# Substitutions in a nanobody against a MIP18 family-like protein

The target is a MIP18 family-like domain-containing protein from the Bacteroidota/Chlorobiota group. The site addressed by this 116-residue nanobody consists mainly of a loop and neighbouring helices.

Target sequence: MDDSQPSSAERAQDSSTSQPAEVQVGSRTITVETELEVRLWEALKQCYDPEIPVNIVDLGLVYNLNLDEVIPGEANVFVTMTLTAPGCGMGPMIAADVRRRVQQVRGVQNVKVDLVFEPSWNPAMMSEAAKLMLNFG

Starting nanobody: EVQLVESGGGLVQPGRSLTLSCAASGFTISGSLAGWYRQAPGKQRELVAAIFNAAPFYADSVKGRFTISRDNAKNSIYLQMNSLRPEDTALYYCAALDSPKDKVYWGQGTQVTVSS

Computed backbone of the complex, before any changes:
Amino acid sequence: MDDSQPSSAERAQDSSTSQPAEVQVGSRTITVETELEVRLWEALKQCYDPEIPVNIVDLGLVYNLNLDEVIPGEANVFVTMTLTAPGCGMGPMIAADVRRRVQQVRGVQNVKVDLVFEPSWNPAMMSEAAKLMLNFG
Amino acid sequence: EVQLVESGGGLVQPGRSLTLSCAASGFTISGSLAGWYRQAPGKQRELVAAIFNAAPFYADSVKGRFTISRDNAKNSIYLQMNSLRPEDTALYYCAALDSPKDKVYWGQGTQVTVSS
Repeated sequence: MDDSQPSSAERAQDSSTSQPAEVQVGSRTITVETELEVRLWEALKQCYDPEIPVNIVDLGLVYNLNLDEVIPGEANVFVTMTLTAPGCGMGPMIAADVRRRVQQVRGVQNVKVDLVFEPSWNPAMMSEAAKLMLNFG
Repeated sequence: EVQLVESGGGLVQPGRSLTLSCAASGFTISGSLAGWYRQAPGKQRELVAAIFNAAPFYADSVKGRFTISRDNAKNSIYLQMNSLRPEDTALYYCAALDSPKDKVYWGQGTQVTVSS
């Protein structure tokens, strides 16, 4: 008669090990659920465009960060990103820097960086503060 | 409660040097994009120098004469200005990007006047 379902209260609380956070990604705000994701976004903010003194996250160059969790706390990481100009010869160098920095993050197994040109980057994709500092008002 | 406080401006003769300082409080400046801007009367504010991690960036007009640096222990950035010229006369501002909050903090400015 009673459909006894396990109570949510019987599970170990993930909230003590998870810290949901908001991260500014260019003109977007996203919510991240895991500490690994927080560390990944922090690592990406250490990568910069050599012609524009702003990190690639605030520039809005990172379109997607996907994780394929292998075991808890360890993941394969897929980064989809673009460039401020598609004809720039520094694309492979920037992508290699991204791959290297993401690979150094604890819990990262493999890294793939995909350089795409659609949608085309434009200054509206930058964070509001980056636009302000760079006079892209 | 974030404050950026500039100091070190003044009146100097052409060819002389000055060091500007910017101390941050309420915000940790290390790992942030931070820099120096200037505004001469009747002109738009312009970037002079910026630093992100260990990588400095300079406006063409100051390259080779100015050096930006950061002291993380003092939560400060500096601008060493050598070989000053009258066209460097401006109000110099410190600014820092708070990337998590998508916000730019500005100091009140320190005046640099270069004249004979």

Every structure and binding outcome here is computed rather than measured. Numbering is sequential along each chain, without an antibody scheme. Each round alters the parent sequence, meaning the best nanobody so far.

## Round 1: L33I and N53T

In CDR1, Leu33 rests against target Pro53 and Met133, while Asn53 in CDR2 has no steady contact. With L33I and N53T, affinity will probably decrease sharply. No reliable binding pose emerges, and the parent sequence stays. Both new side chains branch near the backbone and may fit poorly, but their effects cannot be separated.

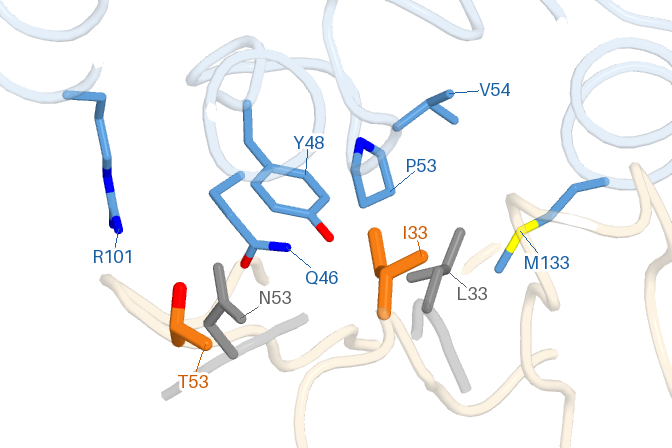
L33I and N53T, with old side chains gray, new ones orange, and target residues including Gln46, Tyr48, Pro53 and Met133 blue. Only one of the repeated predictions is pictured each time, with dashes for its possible hydrogen bonds; the text follows the consensus of the predictions, so the two can differ.

## Round 2: A34V and N53M

Neither Ala34 in CDR1 nor Asn53 in CDR2 contacts the target consistently. Predicted binding by the A34V/N53M variant surpasses that of the parent sequence. Val34 grazes target Met133, and Met53 grazes target Gln46. Added nonpolar surface may help, though neither substitution can be credited alone. Both carry forward.

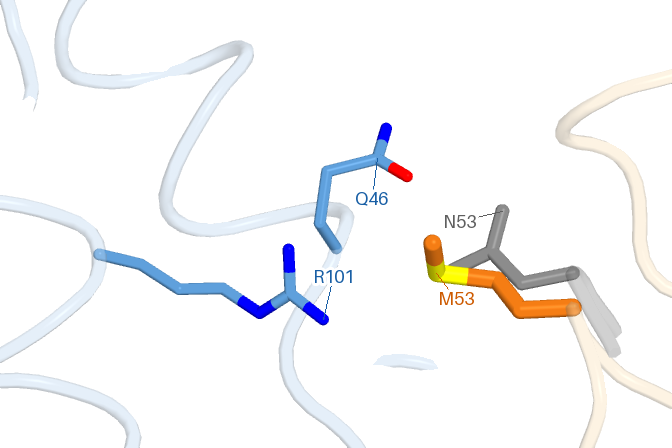
N53M with target Gln46 and Arg101.

## Round 3: G35K

Gly35 in CDR1 lies just within reach of target Met133. On this prediction, G35K would make binding much weaker. The nanobody can no longer be placed with confidence, perhaps because a long, charged side chain crowds a nonpolar spot. Glycine stays.

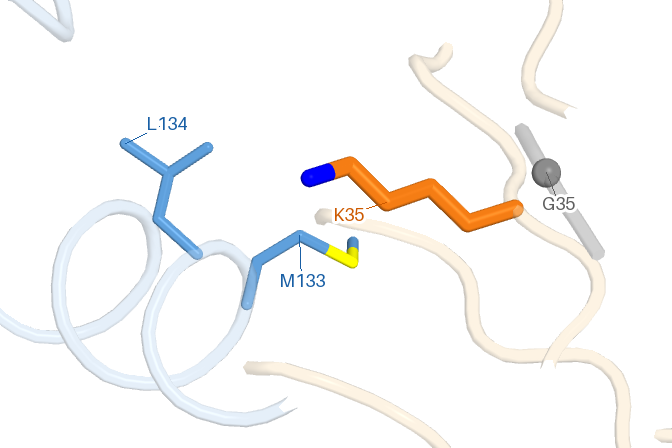
G35K with target Met133 and Leu134.

## Round 4: F57W and D102V

Phe57 in CDR2 lies against target Pro53. Asp102 in CDR3 contacts target Gln24 and Glu128, and hydrogen-bonds to Ser127 and the backbone of Glu128 and Ala129. Given F57W and D102V, affinity will probably fall steeply. The pose becomes uncertain, and both are dropped. Valine's side chain cannot form hydrogen bonds and tryptophan adds bulk, so either could be responsible.

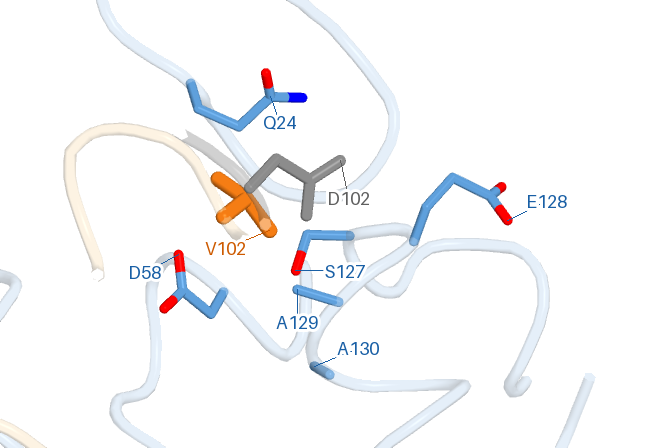
D102V laid onto the parent's pose, with target Gln24, Ser127, Glu128 and Ala129.

## Round 5: F57M

Here Phe57, which meets target Pro53, changes alone. Modelled binding by the F57M variant exceeds that of the parent sequence. Methionine keeps the same partner, so the contacts do not explain the gain, although a flexible nonpolar chain may fit the proline ring better. F57M carries forward.

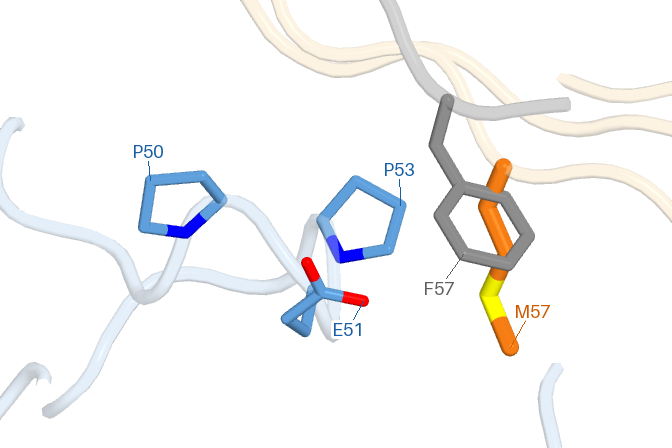
F57M with target Pro50, Glu51 and Pro53.

## Round 6: A55V

Ala55 in CDR2 nestles against Tyr48 and Pro50 of the target loop. According to the prediction, A55V would weaken binding. Valine retains Tyr48 but loses Pro50, suggesting that a lone methyl group fits the pair better. Alanine stays.

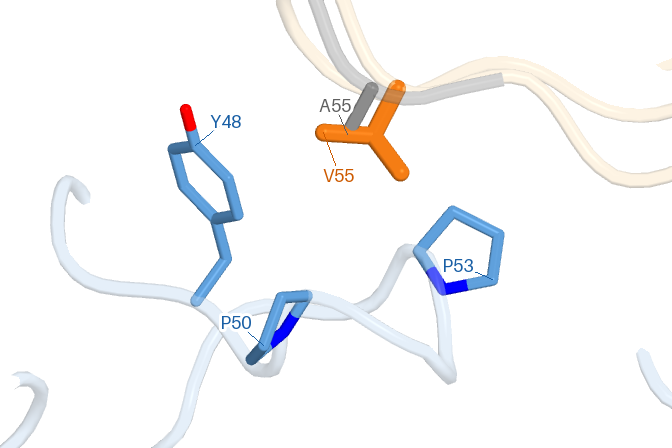
A55V with target Tyr48, Pro50 and Pro53.

## Round 7: D102N

The binder's Asp102 still touches target Gln24 and hydrogen-bonds along the stretch from Ser127 to Ala129. In the event of D102N, affinity will probably decrease greatly. Asparagine keeps Gln24 and the Ala129 backbone bond but loses Ser127 and Glu128. Elsewhere, binder Ala55 loses target Tyr48.

The two side chains are similar in size, so the carboxylate probably matters: its charged oxygens are well suited to accepting hydrogen bonds from backbone NH groups at the start of a helix. Aspartate stays.

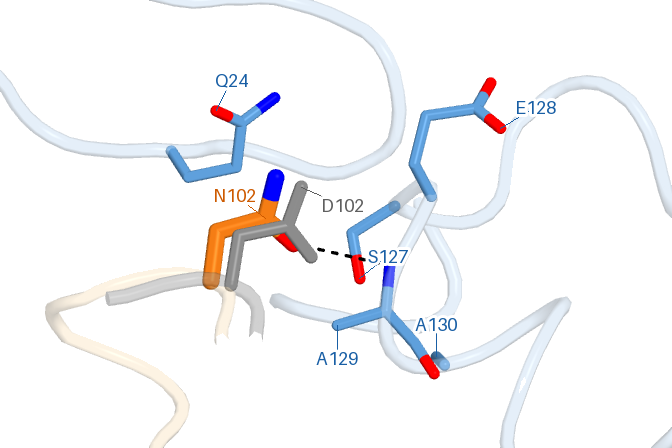
D102N with target Gln24 and Ser127 through Ala130.

## Round 8: M53I and K103L

Met53 in CDR2 now leans on target Tyr48, while Lys103 in CDR3 only brushes target Ala129. Computed binding by the M53I/K103L variant trails far behind that of the parent sequence. Both positions keep their contacts, but the nanobody shifts and its Ala55 loses target Tyr48. That shift may underlie the decline, though it cannot be assigned to one substitution. Neither is kept.

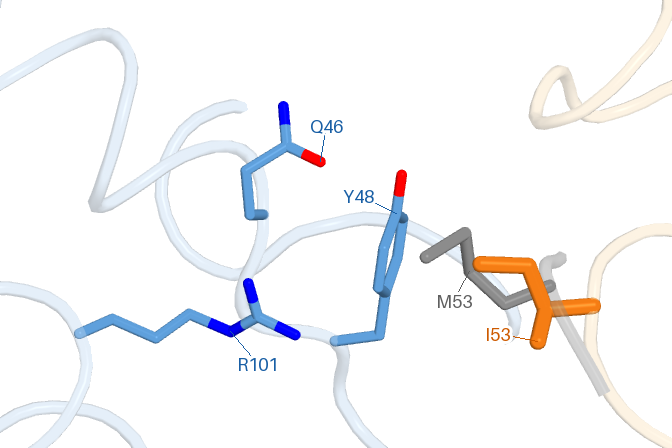
M53I with target Gln46, Tyr48 and Arg101.

## Round 9: F52L

Phe52 in CDR2 spans target Tyr48, Pro53 and Asn55. On this prediction, F52L would make binding far weaker. Leucine trades Asn55 for Val54, and packing is lost elsewhere: binder Ala55, Leu97 and Asp102 no longer press on target Tyr48, Met133 and Glu128, respectively. The broad aromatic ring may therefore help seat the whole nanobody. Phenylalanine stays.

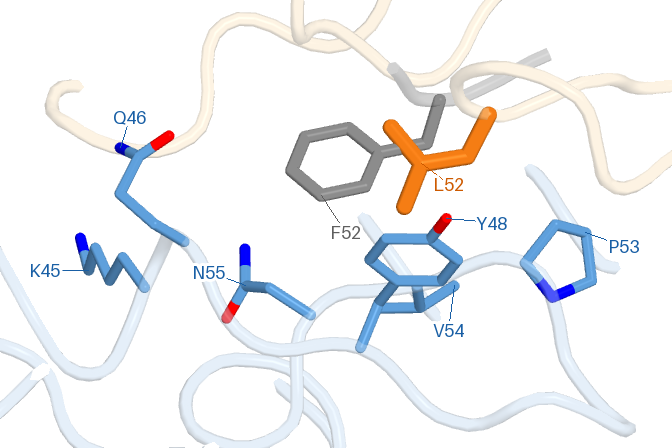
F52L with target Tyr48, Pro53, Val54 and Asn55.

## Round 10: G35F

The binder's Gly35 makes only glancing contact with target Met133. With G35F, affinity will probably drop sharply. No dependable pose is found. Since lysine and nonpolar phenylalanine fare alike, lack of room is a likelier cause than charge alone. Glycine is retained.

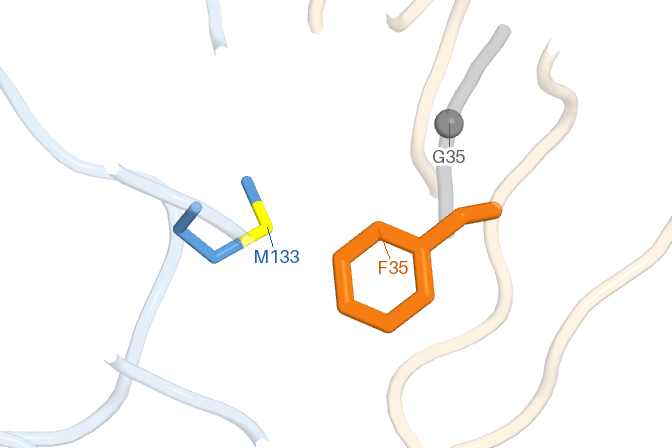
G35F with target Met133.

## Round 11: M57E

The binder's Met57 sits against target Pro53. Expected binding by the M57E variant falls far short of that of the parent sequence. Glutamate scarcely reaches the proline. Its charge probably suits this nonpolar ring less than methionine or phenylalanine does, and target Glu51 may repel it. Methionine stays.

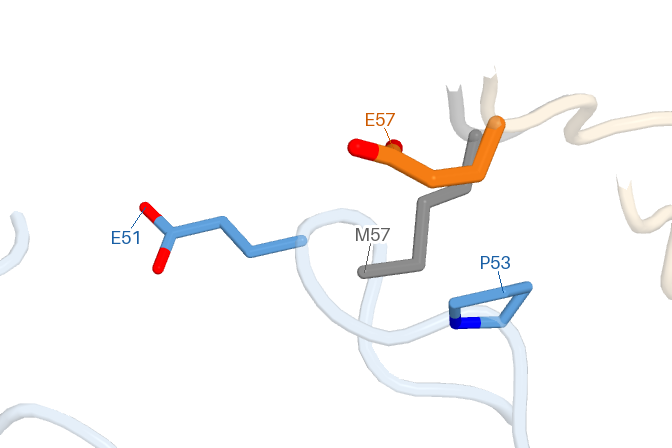
M57E with target Glu51 and Pro53.

## Round 12: L33A

In the current parent sequence, Leu33 of CDR1 presses on target Met133. By this prediction, L33A would make binding much stronger. Alanine only skims target Pro53, Val54 and Met133, but binder Ala50 now packs against Pro53. Removing bulk plausibly lets the neighbouring surface settle closer, which the equally large isoleucine of round 1 would not allow. L33A carries forward.

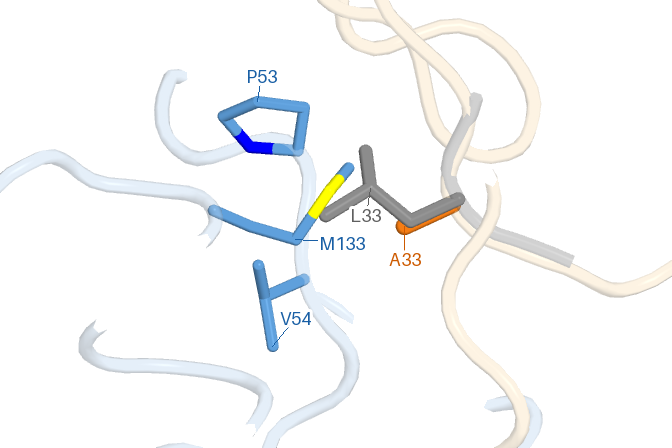
L33A with target Pro53, Val54 and Met133.

## Round 13: I51W and A54L

In CDR2, Ile51 lightly touches target Pro53, and Ala54 lightly touches target Tyr48. Given I51W and A54L, affinity will probably decrease greatly. The complex has no trustworthy arrangement. Either larger side chain could distort CDR2 or crowd the target loop, and neither is kept.

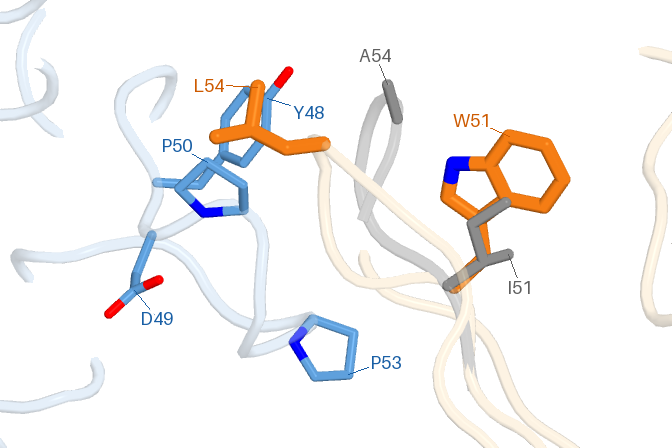
I51W and A54L laid onto the parent's pose, with target Tyr48, Asp49, Pro50 and Pro53.

## Round 14: S99Y

Ser99 in CDR3 hydrogen-bonds to target Lys45 and Asp58. Predicted binding by the S99Y variant lags far behind that of the parent sequence. The nanobody's placement becomes uncertain. Tyrosine also has a hydroxyl, but its ring probably carries that group too far out to bridge the same partners. Serine stays.

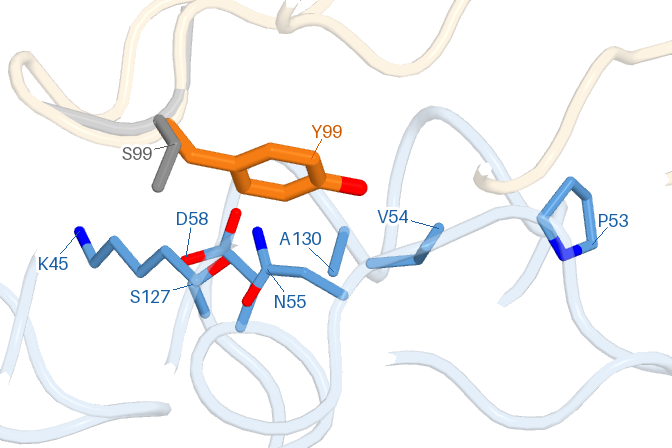
S99Y laid onto the parent's pose, with target residues including Lys45 and Asp58.

## Round 15: F52L

With Ala33 in the parent sequence, the binder's Phe52 contacts target Gln46, Tyr48, Pro53, Val54 and Asn55. On this prediction, F52L would weaken binding greatly. This time no reliable pose remains, supporting the inference that leucine cannot replace the ring's broad surface. Phenylalanine is retained.

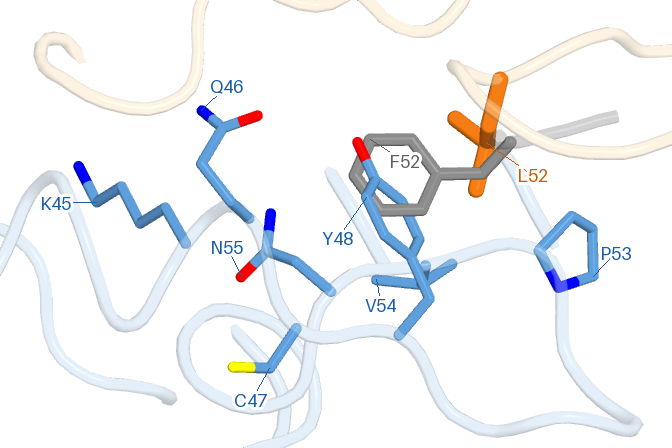
F52L with target Gln46, Tyr48, Pro53, Val54 and Asn55.

## The resulting nanobody

The best design is the round 12 variant, which carries L33A, A34V, N53M and F57M. It is predicted to bind far better than the start, with a confidently modelled interface.

Final sequence: EVQLVESGGGLVQPGRSLTLSCAASGFTISGSAVGWYRQAPGKQRELVAAIFMAAPMYADSVKGRFTISRDNAKNSIYLQMNSLRPEDTALYYCAALDSPKDKVYWGQGTQVTVSS

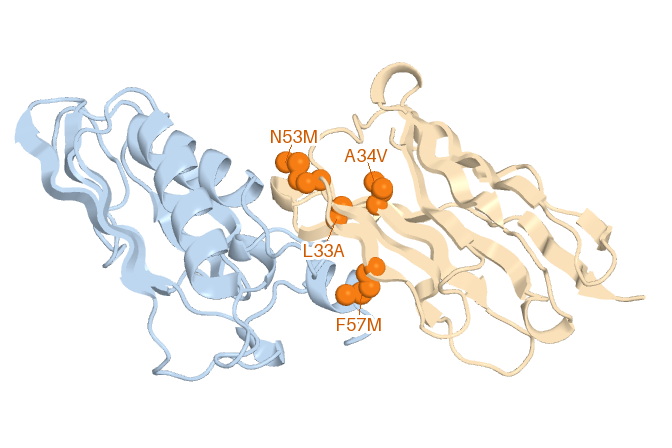
The final complex, with the target pale blue, the binder pale orange, and side chains that differ from the start as orange spheres.

## What this target wants from a binder

Along the target loop around Tyr48 and Pro53, the predictions favor a closely fitted nonpolar CDR2: aromatic Phe52, small Ala55 and flexible Met57. Binder Ala50 and Met53 add packing, though neither is tested alone. In CDR1, they favor small residues at 33 and 35, namely alanine and glycine.

In CDR3, they favor short polar side chains, with Ser99 bridging target Lys45 and Asp58, and charged Asp102 engaging target Ser127 through Ala129. Binder Leu97, Val104 and framework Tyr37 gather around target Met133, with Tyr37 also hydrogen-bonding to its backbone, but alternatives there are untested.

The predictions argue against bulk at binder positions 33, 35, 55 and 99, a negative charge at 57, and removing either the ring at 52 or the carboxylate at 102.